Researcher: The target is alkyl hydroperoxide reductase AhpD: MIAIQNETLVSLFEQLNISEDNVSAELVKLADADSKYLKDLKINVQNSLNYPNLTKKESALLALSIALNEKNNVLIPVFEQMATENGASAEEVAETVAVVSMMNVNNVFYRFRHYTNKDYYNQTPAGIKMSVMMSPVLGKEFFELMSLAVSAVNGCEMCVNAHEDSVIKHGATQARVYDAIRLSAIIKGFAAIL

The starting minibinder is: SLDEEAEDKAAQQFDALHQLYQVKAHATPAQKPRKVARVRRIFDKVARETHEVIAASPPEIAGLARESLEDSTELFDNLAAQILQ

Predicted structure:
């Protein structure tokens, strides 16, 4: 029973309802070294889940999308439960899974077009089905916000630019986009070491 | 089916819009008018095909397809104007 006695880790795990059985070797290394980073991580995660331009449901669904994207088996159930407790429907959770998969397809394909910039690839229709996009359960604005967040994490410049334009067109403020992106970045960093 | 055709047109609108982002990222100032015009012709073809789907569709599907096209057209026009400034 080594890292569990670290006060910062105990607080973070209690805050998120993460079982102590899920502590990672990476977090143990930080605790054993008395790294300042654990306090930063706790503060950043706590603040990001409470940013003022996202509802609690939206913050949980965004965090879930990043946990899914990173395939983090500890955080996926944590954020799914948080989303459900804050009013997310089973259909909204299922569509979050769909957004993650769809953006991973698009983020590969459109990055390829961007990197190669050749007429054949640019001009030949993609032929990729995106049926969820027409009438999303999440609502068009939040669907685009989540698509933007996943695309930013995956580093697709063209996808980020397209989704940012679309989410602003659908009524998001830049402050709301900023909150979503900062939350997503922080959750990716957490997922990397949990 | 007509709802599948409407969804396919929405995906084609998205894909054509992405071509315009390629122009923004890669075109020199001298290339921009010609390249924007080329992508506009592609987008306009998809828009005409979308109008055909709308005309053939029941009101619920037609409404969704029209909304998709209006959103995509506004995004396209705004981006094209930005590129050509």
């Amino acid at each position: 029973m080594i890292a569990i006695q670290n006060e910062t880790l105990v607080s973070l795990f209690e805050q998120l309802n993460i079982s102590e059985d899920n502590v990672s070797a990476e977090l143990v290394k930080l605790a054993d070294a008395d790294s300042k980073y654990l306090k930063d991580l706790k503060i950043n995660v706590q603040n990001s889940l409470n940013y003022p331009n996202l509802t609690k449901k939206e913050s949980a669904l965004l965090a879930l999308s990043i946990a899914l994207n990173e395939k983090n088996n500890v955080l996926i159930p944590v954020f799914e439960q948080m989303a459900t407790e804050n009013g997310a429907s089973a259909e909204e959770v299922a569509e979050t899974v769909a957004v993650v998969s769809m953006m991973n397809v698009n983020n590969v394909f459109y990055r390829f077009r961007h990197y190669t910039n050749k007429d054949y690839y640019n001009q030949t229709p993609a032929g990729i089905k995106m049926s969820v996009m027409m009438s999303p359960v999440l609502g068009k604005e939040f669907f685009e916000l989540m698509s933007l967040a996943v695309s930013a994490v995956n580093g697709c410049e063209m996808c980020v630019n397209a989704h940012e334009d679309s989410v602003i067109k659908h009524g998001a403020t830049q402050a709301r986009v900023y909150d979503a992106i900062r939350l997503s970045a922080i959750i990716k960093g957490f997922a990397a070491i949990l | 089916s007509l709802d599948e055709e409407a969804e396919d047109k929405a995906a084609q609108q998205f894909d054509a819009l992405h071509q315009l982002y390629q122009v923004k990222a890669h075109a020199t100032p001298a290339q921009k008018p010609r390249k924007v015009a080329r992508v506009r012709r592609i987008f306009d073809k998809v828009a005409r095909e979308t109008h055909e789907v709308i005309a053939a569709s029941p009101p619920e599907i037609a409404g969704l397809a029209r909304e998709s096209l209006e959103d995509s057209t506004e995004l396209f026009d705004n981006l094209a104007a930005q590129i050509l400034q």

Modeller: Every structure and binding outcome here is predicted from models of the complex, not measured.

Researcher: The starting design is our first reference. On binder helix 1, Asp8 forms a salt bridge with target Lys129, while Asp15 pairs with target Arg113 and hydrogen-bonds to Tyr110 and the Ala126 backbone. Would you expect D8E/D15L to loosen the binder's hold?

Modeller: Yes, the predicted hold is far looser, so the reference stays. The mutant cannot be placed reliably on the target. Leucine can make none of Asp15's polar bonds, a plausible cause, though Glu8 may contribute.

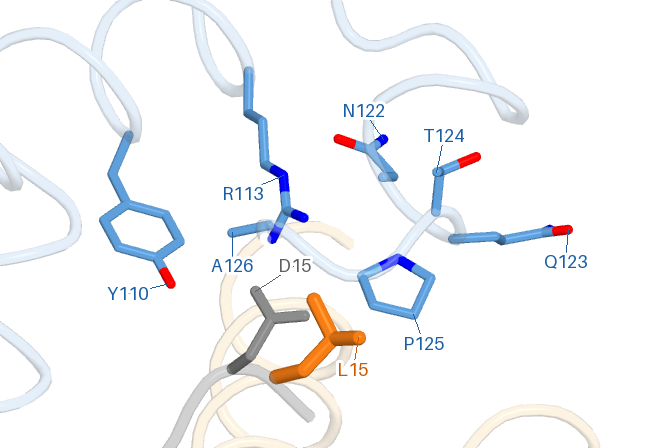
D15L beside target Tyr110, Arg113 and Ala126, with the old side chain gray, the new one orange and target residues blue. Here and below, any dashes link polar atoms that lie close in one sampled model; only those that persist from model to model count as bonds in the text.

Researcher: Binder Ala10 on helix 1 grazes target Met133, and Arg38 on helix 2 grazes target Gln123. Does A10L/R38W improve affinity?

Modeller: No, predicted affinity is about steady, and the reference stands. Leu10 rests against target Met133 and Met134, and Trp38 against Gln123, but binder Ala6 and Ala11 lose their methionine contacts. The gains and losses may cancel.

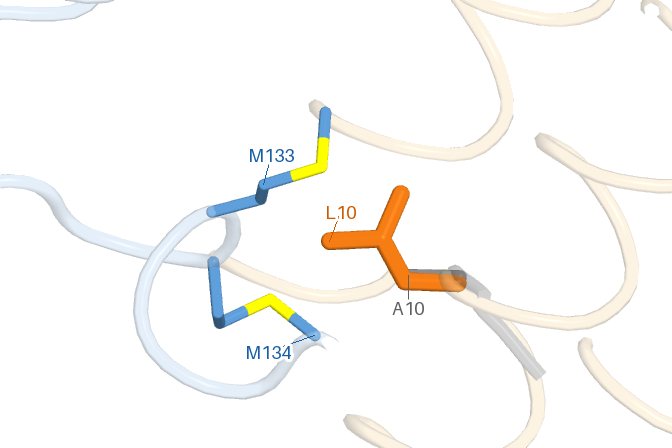
A10L beside target Met133 and Met134.

Researcher: Glu7 on binder helix 1 hydrogen-bonds to target Ser131 and lies against Met134. With E7S/R38Y, which also replaces Arg38 again, would the binder hold more firmly?

Modeller: No, about as firmly in the model, so neither mutation is kept. Ser7 touches target Ser131 without the hydrogen bond, and Tyr38 meets Gln123. Target Met134 loses binder residues 6, 7 and 64 but gains Ala10, suggesting this patch tolerates rearrangement.

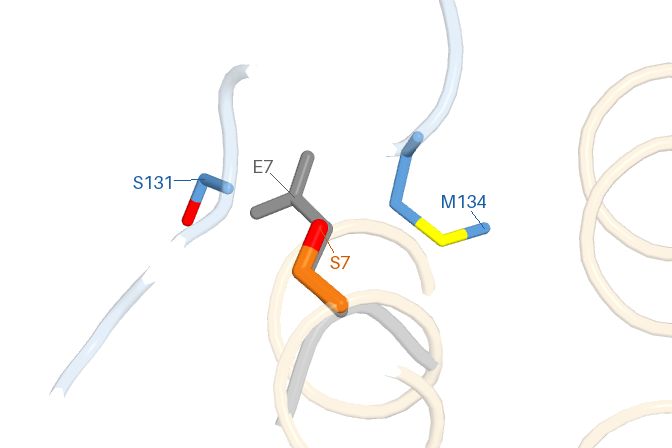
E7S beside target Ser131 and Met134.

Researcher: Binder Gln31 on helix 2 and Glu67 on helix 3 have no lasting target contact. For Q31E/E67S, which way does binding move?

Modeller: Neither way, by prediction, and the reference remains. The new side chains don't engage the target either, which probably explains it.

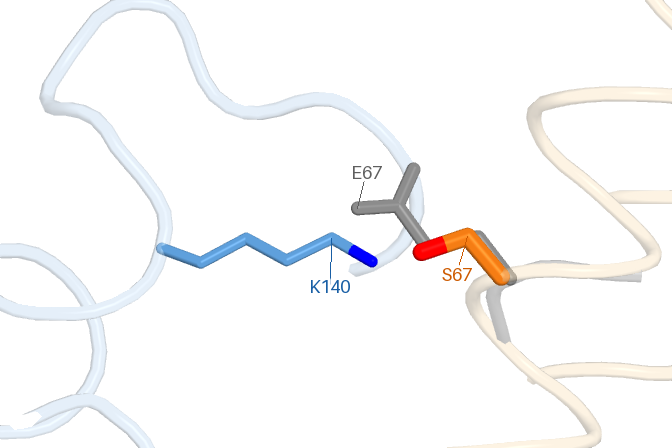
E67S with target Lys140.

Researcher: His18 on binder helix 1 sits against target Tyr110, Met158, Cys159 and Ala162, while Ser68 on helix 3 has no regular partner. Would you expect H18M/S68N to loosen the hold?

Modeller: No, the predicted hold tightens greatly, and this mutant becomes the reference. Met18 nestles against target Tyr110, Met158 and Cys159, and Asn68 hydrogen-bonds to target Lys140. Flexible, nonpolar methionine may suit that largely hydrophobic patch better than histidine, and asparagine reaches farther than serine. Either mutation, or both, could be responsible.

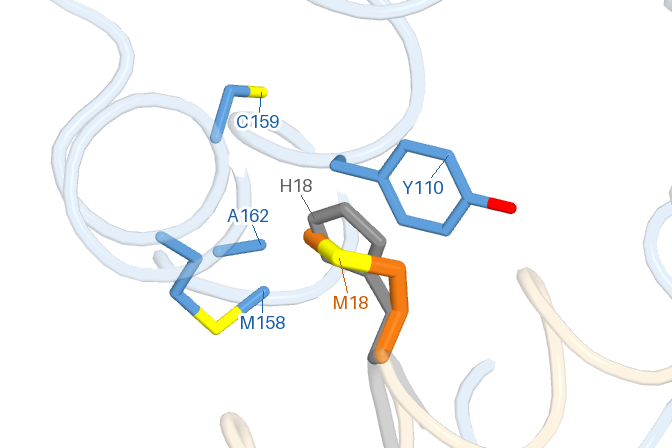
H18M among target Tyr110, Met158, Cys159 and Ala162.

Researcher: Phe14 on binder helix 1 contacts target Tyr110, Met130, Met133 and His163, and Leu64 on helix 3 touches target Ser135. Does F14R/L64M improve affinity?

Modeller: No, computed affinity drops, so we keep the reference. Arg14 retains the methionines, pairs with target Glu144 and hydrogen-bonds to His163, but leaves Tyr110. Met64 shifts to target Met134. Burying a charge among nonpolar groups may cost more than the new bonds repay, although Met64's share is unknown.

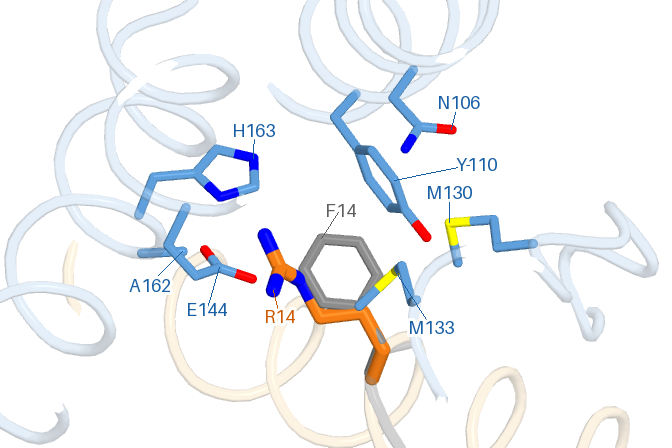
F14R among target Tyr110, Met130, Met133, Glu144 and His163.

Researcher: Ala11 on binder helix 1 touches target Met130, one turn from Asp15 and its polar network. With A11Y/D15E, would the binder hold more firmly?

Modeller: No, less firmly in the prediction, and both are set aside. Tyr11 contacts target Ile128 and Met130. Glu15 keeps the bonds to target Arg113 and Ala126 but loses Tyr110, and binder Phe14 parts from target His163. The longer acid may fit poorly, or the bulky tyrosine may displace its neighbours.

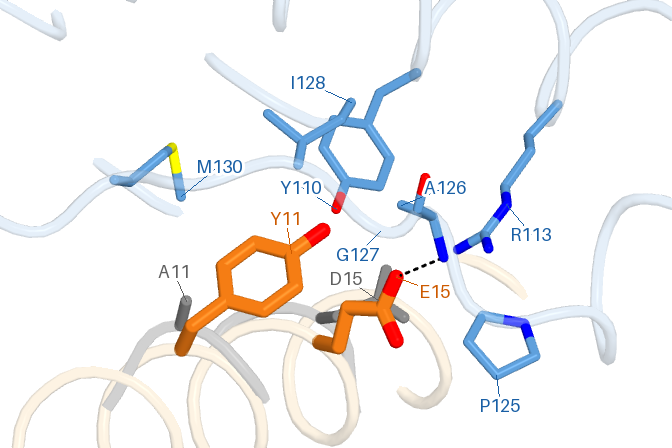
A11Y and D15E with target Tyr110, Arg113, Ala126, Ile128 and Met130.

Researcher: Binder Met18 lies against target Tyr110, Met158 and Cys159, and His26, farther along helix 1, hydrogen-bonds to target His114 and Asn117. For M18F/H26N, what is the direction of any change?

Modeller: Downward: modelled binding deteriorates, and the reference stays. Phe18 keeps those contacts and adds target Ala162, while Asn26 merely touches target Asn117. Binder Ala11 and Gln22 each lose some packing. A rigid ring may fit less comfortably than methionine, or the missing hydrogen bonds may matter.

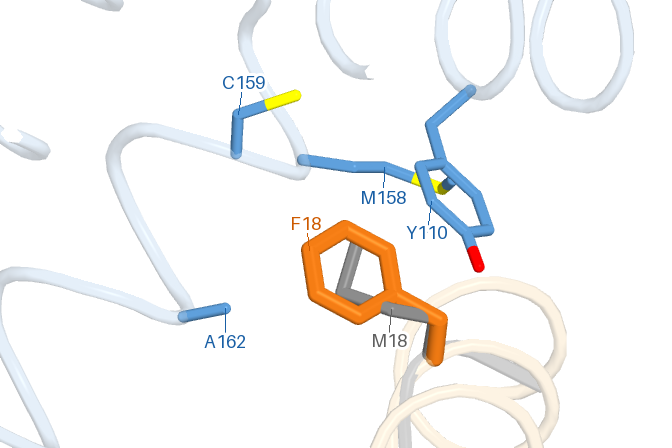
M18F among target Tyr110, Met158, Cys159 and Ala162.

Researcher: On binder helix 1, Ala10 now touches target Met134, and Gln19 only brushes target Arg113, Asn122 and Gln123. Would you expect A10V/Q19M to loosen the hold?

Modeller: No, it is predicted to tighten, making this the new reference. Val10 contacts both target Met133 and Met134, while Met19 only skims the surface. Better hydrophobic packing is plausible, but Leu10 reached the same pair without a gain in another background, so valine cannot take sole credit.

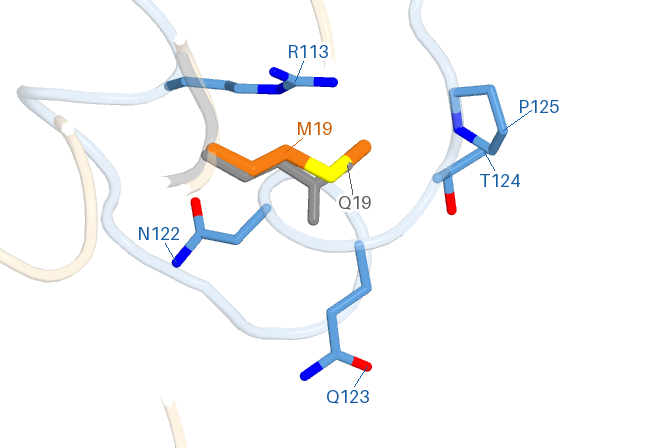
Q19M near target Arg113, Asn122, Gln123, Thr124 and Pro125.

Researcher: Gln22 on binder helix 1 hydrogen-bonds to target Asn117, Asn122 and the Arg113 backbone, and binder Arg38 now bonds to target Gln123. Does Q22N/R38S improve affinity?

Modeller: No, expected affinity is roughly level, so the reference is unchanged. Asn22 keeps both target asparagines but loses Arg113, and Ser38 makes no stable contact. A shorter amide seems sufficient, and Arg38 looks dispensable.

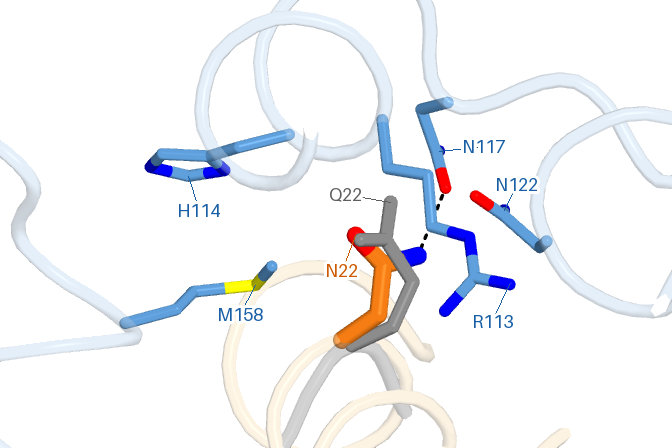
Q22N with target Arg113, Asn117, Asn122 and Met158.

Researcher: Binder Glu7 bonds to target Ser131, and Asp15 to target Tyr110, Arg113 and Ala126. With E7L/D15L, would the binder hold more firmly?

Modeller: No, far less firmly in the model, and neither is carried forward. Leu7 keeps its packing without the hydrogen bond, while Leu15 scarcely reaches target Arg113 and Pro125. Since Ser7 gave up the same hydrogen bond at no evident cost, losing Asp15's network is the likelier cause.

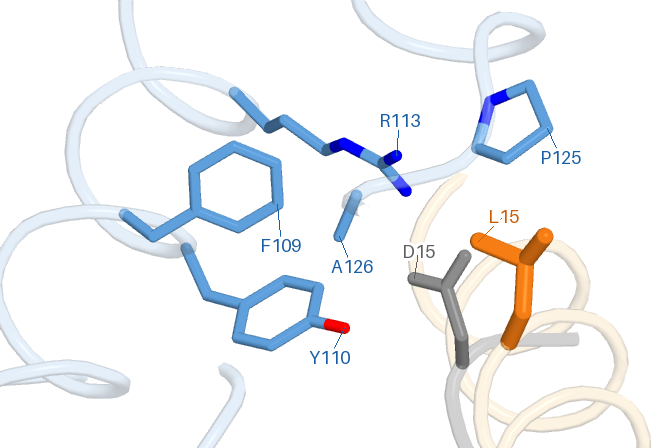
D15L near target Tyr110, Arg113, Pro125 and Ala126.

Researcher: Gln31 and Ile42 on binder helix 2 make no consistent target contact. For Q31E/I42L, which way does binding go?

Modeller: There is no clear predicted shift, so the reference holds. Both positions remain off the interface, probably why they matter little. Binder Met19 settles against target Arg113 without apparent benefit.

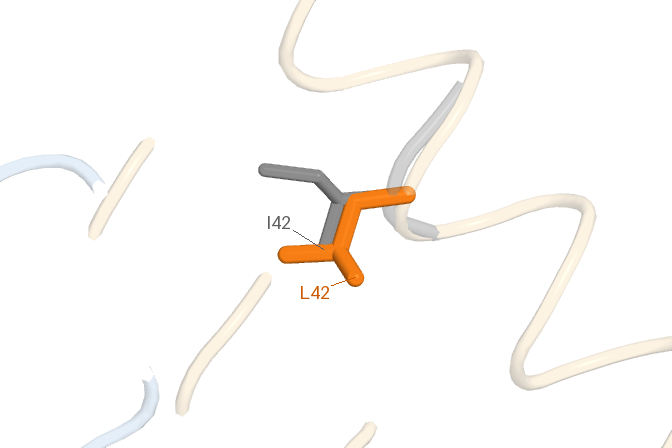
I42L, with no target residue close enough to draw.

Researcher: Binder Val10 contacts target Met133 and Met134, and Asn68 now lies against that Met134 and hydrogen-bonds to its backbone. Would you expect V10A/N68K to loosen the hold?

Modeller: Yes, the computed hold loosens, and we retain the reference. Ala10 reaches only target Met134, Lys68 just grazes Met133, and binder Leu64 loses Met134. Thinner coverage of these methionines may be the cause, despite new salt bridges from binder Glu67 and Asp71 to target Lys140.

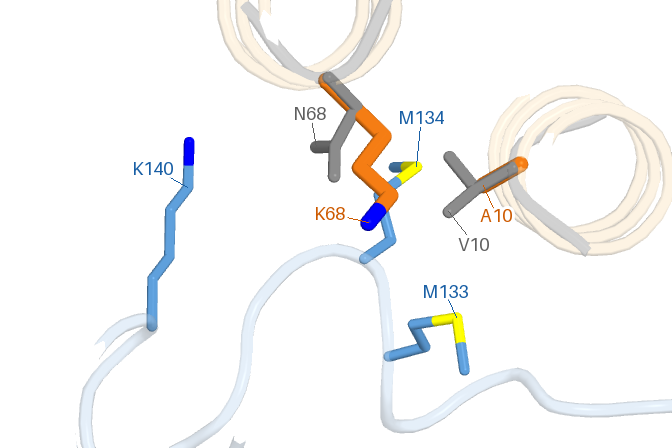
V10A and N68K with target Met133, Met134 and Lys140.

Researcher: Binder Met19 skims the target around Asn122, and His26 bonds to target His114 and Asn117. Does M19V/H26L improve affinity?

Modeller: No, predicted affinity hardly moves, so neither is adopted. Val19 touches target Asn122, and Leu26 lies against His114 and Asn117 without hydrogen bonds. Covering both residues, which Asn26 didn't do, may matter more than bonding to them, unless Val19 offsets a loss.

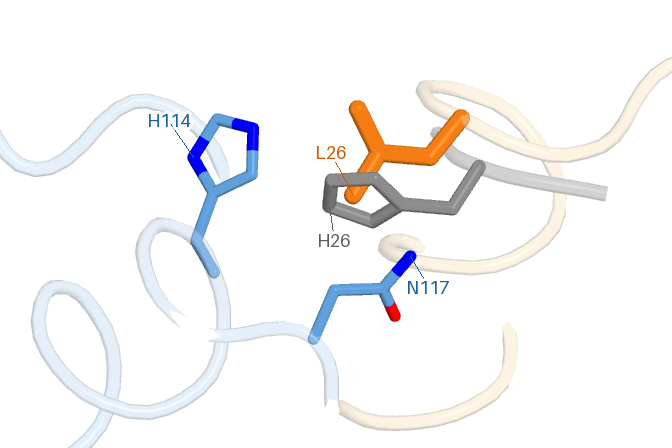
H26L beside target His114 and Asn117.

Researcher: Lys45 on binder helix 2 has no settled target partner, and Glu74 on helix 3 forms a salt bridge with target Lys169. With K45R/E74S, would the binder hold more firmly?

Modeller: No, the modelled grip is much as before, and the reference stays. Arg45 remains unengaged, and Ser74 touches target Lys169 without the charge pair. That bridge may be expendable because binder Asp71 pairs with the same lysine.

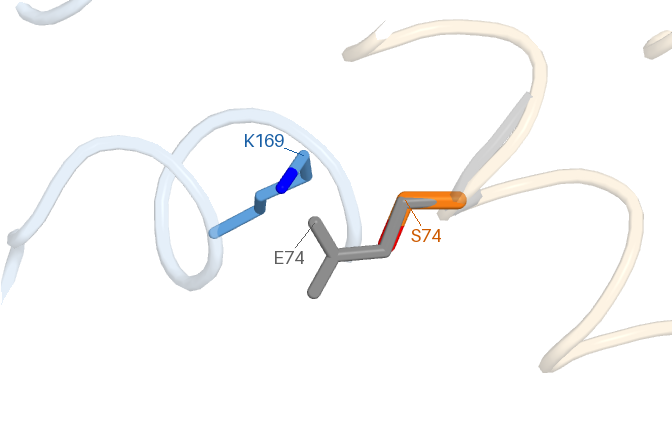
E74S beside target Lys169.

Researcher: Ala6 on binder helix 1 touches target Met134, and Leu75 on helix 3 rests on target Asp165, Ser166 and Lys169. For A6D/L75K, which direction does binding take?

Modeller: Downward: predicted binding weakens, so the mutant is dropped. Asp6 loses the contact. Lys75 hydrogen-bonds to target Ser166 and still touches Lys169, but sits close to Lys140. Repulsion between lysines could be responsible, as could putting an acid beside a methionine.

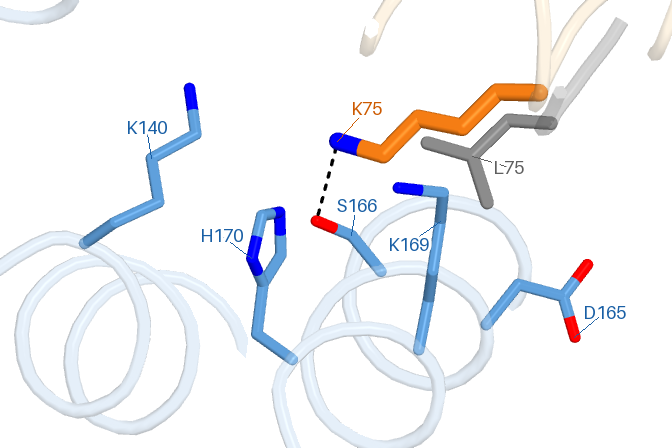
L75K among target Lys140, Asp165, Ser166 and Lys169.

Researcher: Binder Asp15 links target Tyr110, Arg113 and Ala126, and Leu64 now contacts target Met134 and Ser135. Would you expect D15L/L64M to loosen the hold?

Modeller: Yes, it loosens in the prediction, leaving the reference in place. Leu15 leans on target Ala126 and Met130 with no polar bonds, and Met64 keeps only Met134. Binder Phe14 also loses target Tyr110. Every mutant replacing Asp15 fares worse, which points to that residue, though it never changes alone.

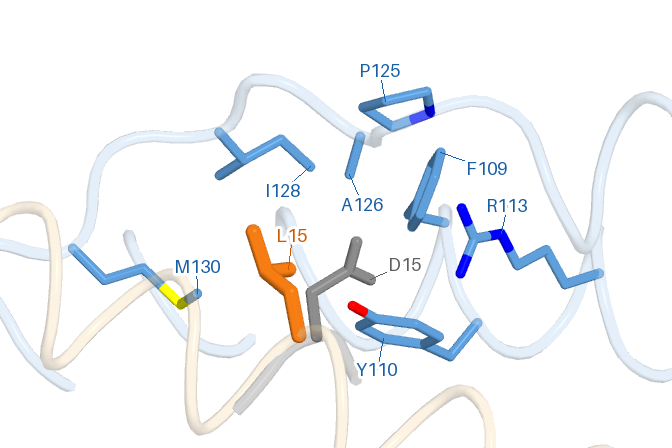
D15L with target Tyr110, Arg113, Ala126 and Met130.

Researcher: On binder helix 3, Asp71 and Glu74 both pair with target Lys169, and Asp71 hydrogen-bonds to target His170. Does D71K/E74W improve affinity?

Modeller: No, computed affinity is about steady, and neither is kept. Both new residues lie against target Lys169, and Lys71 also touches His170. Both salt bridges vanish, so they may contribute little, or the new packing may compensate.

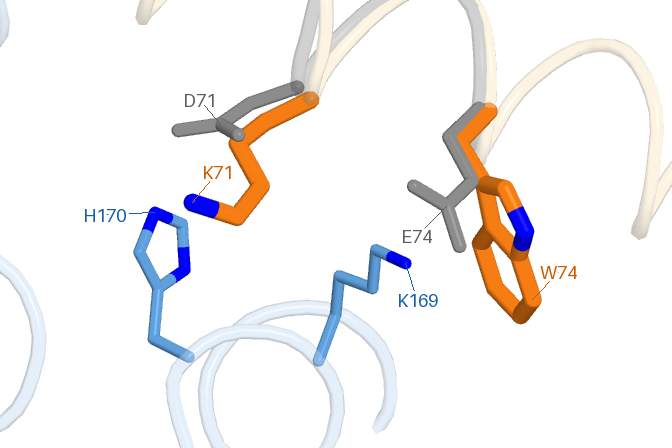
D71K and E74W beside target Lys169 and His170.

Researcher: Which design is best overall?

Modeller: The one carrying A10V/H18M/Q19M/S68N, predicted to bind far better than the start: SLDEEAEDKVAQQFDALMMLYQVKAHATPAQKPRKVARVRRIFDKVARETHEVIAASPPEIAGLARENLEDSTELFDNLAAQILQ

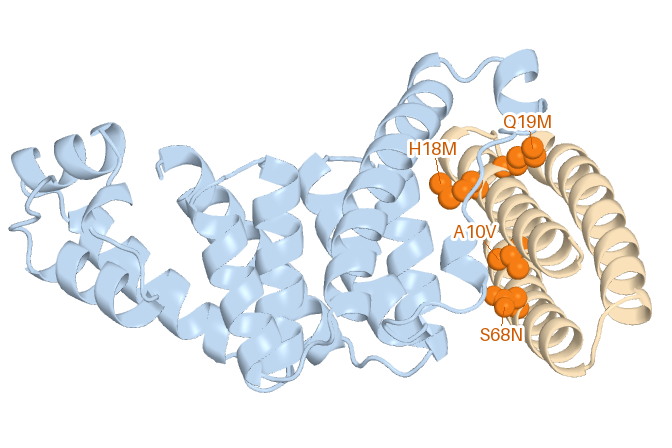
The whole final complex, with the target pale blue, the binder pale orange and side chains that differ from the start as orange spheres.

Researcher: What does this target want from a binder?

Modeller: The mutations come in pairs, so individual roles are inferred, but the predictions favor an interface carried mainly by binder helix 1. They favor aspartate at 15, bonded to target Tyr110, Arg113 and the Ala126 backbone. Around it they favor nonpolar side chains: phenylalanine at 14, methionine at 18 against target Tyr110, Met158 and Cys159, and valine at 10 against target Met133 and Met134. On binder helix 3, they favor asparagine at 68 and leucine at 75.

There is more freedom elsewhere on the binder: methionine or valine at 19, either amide at 22, histidine or leucine at 26, and varied residues at 38, 71 and 74. The predictions argue against replacing Asp15, even with glutamate, and against the charged residues tried at 6, 14, 68 and 75. An extra salt bridge or a larger side chain does not by itself ensure better predicted binding.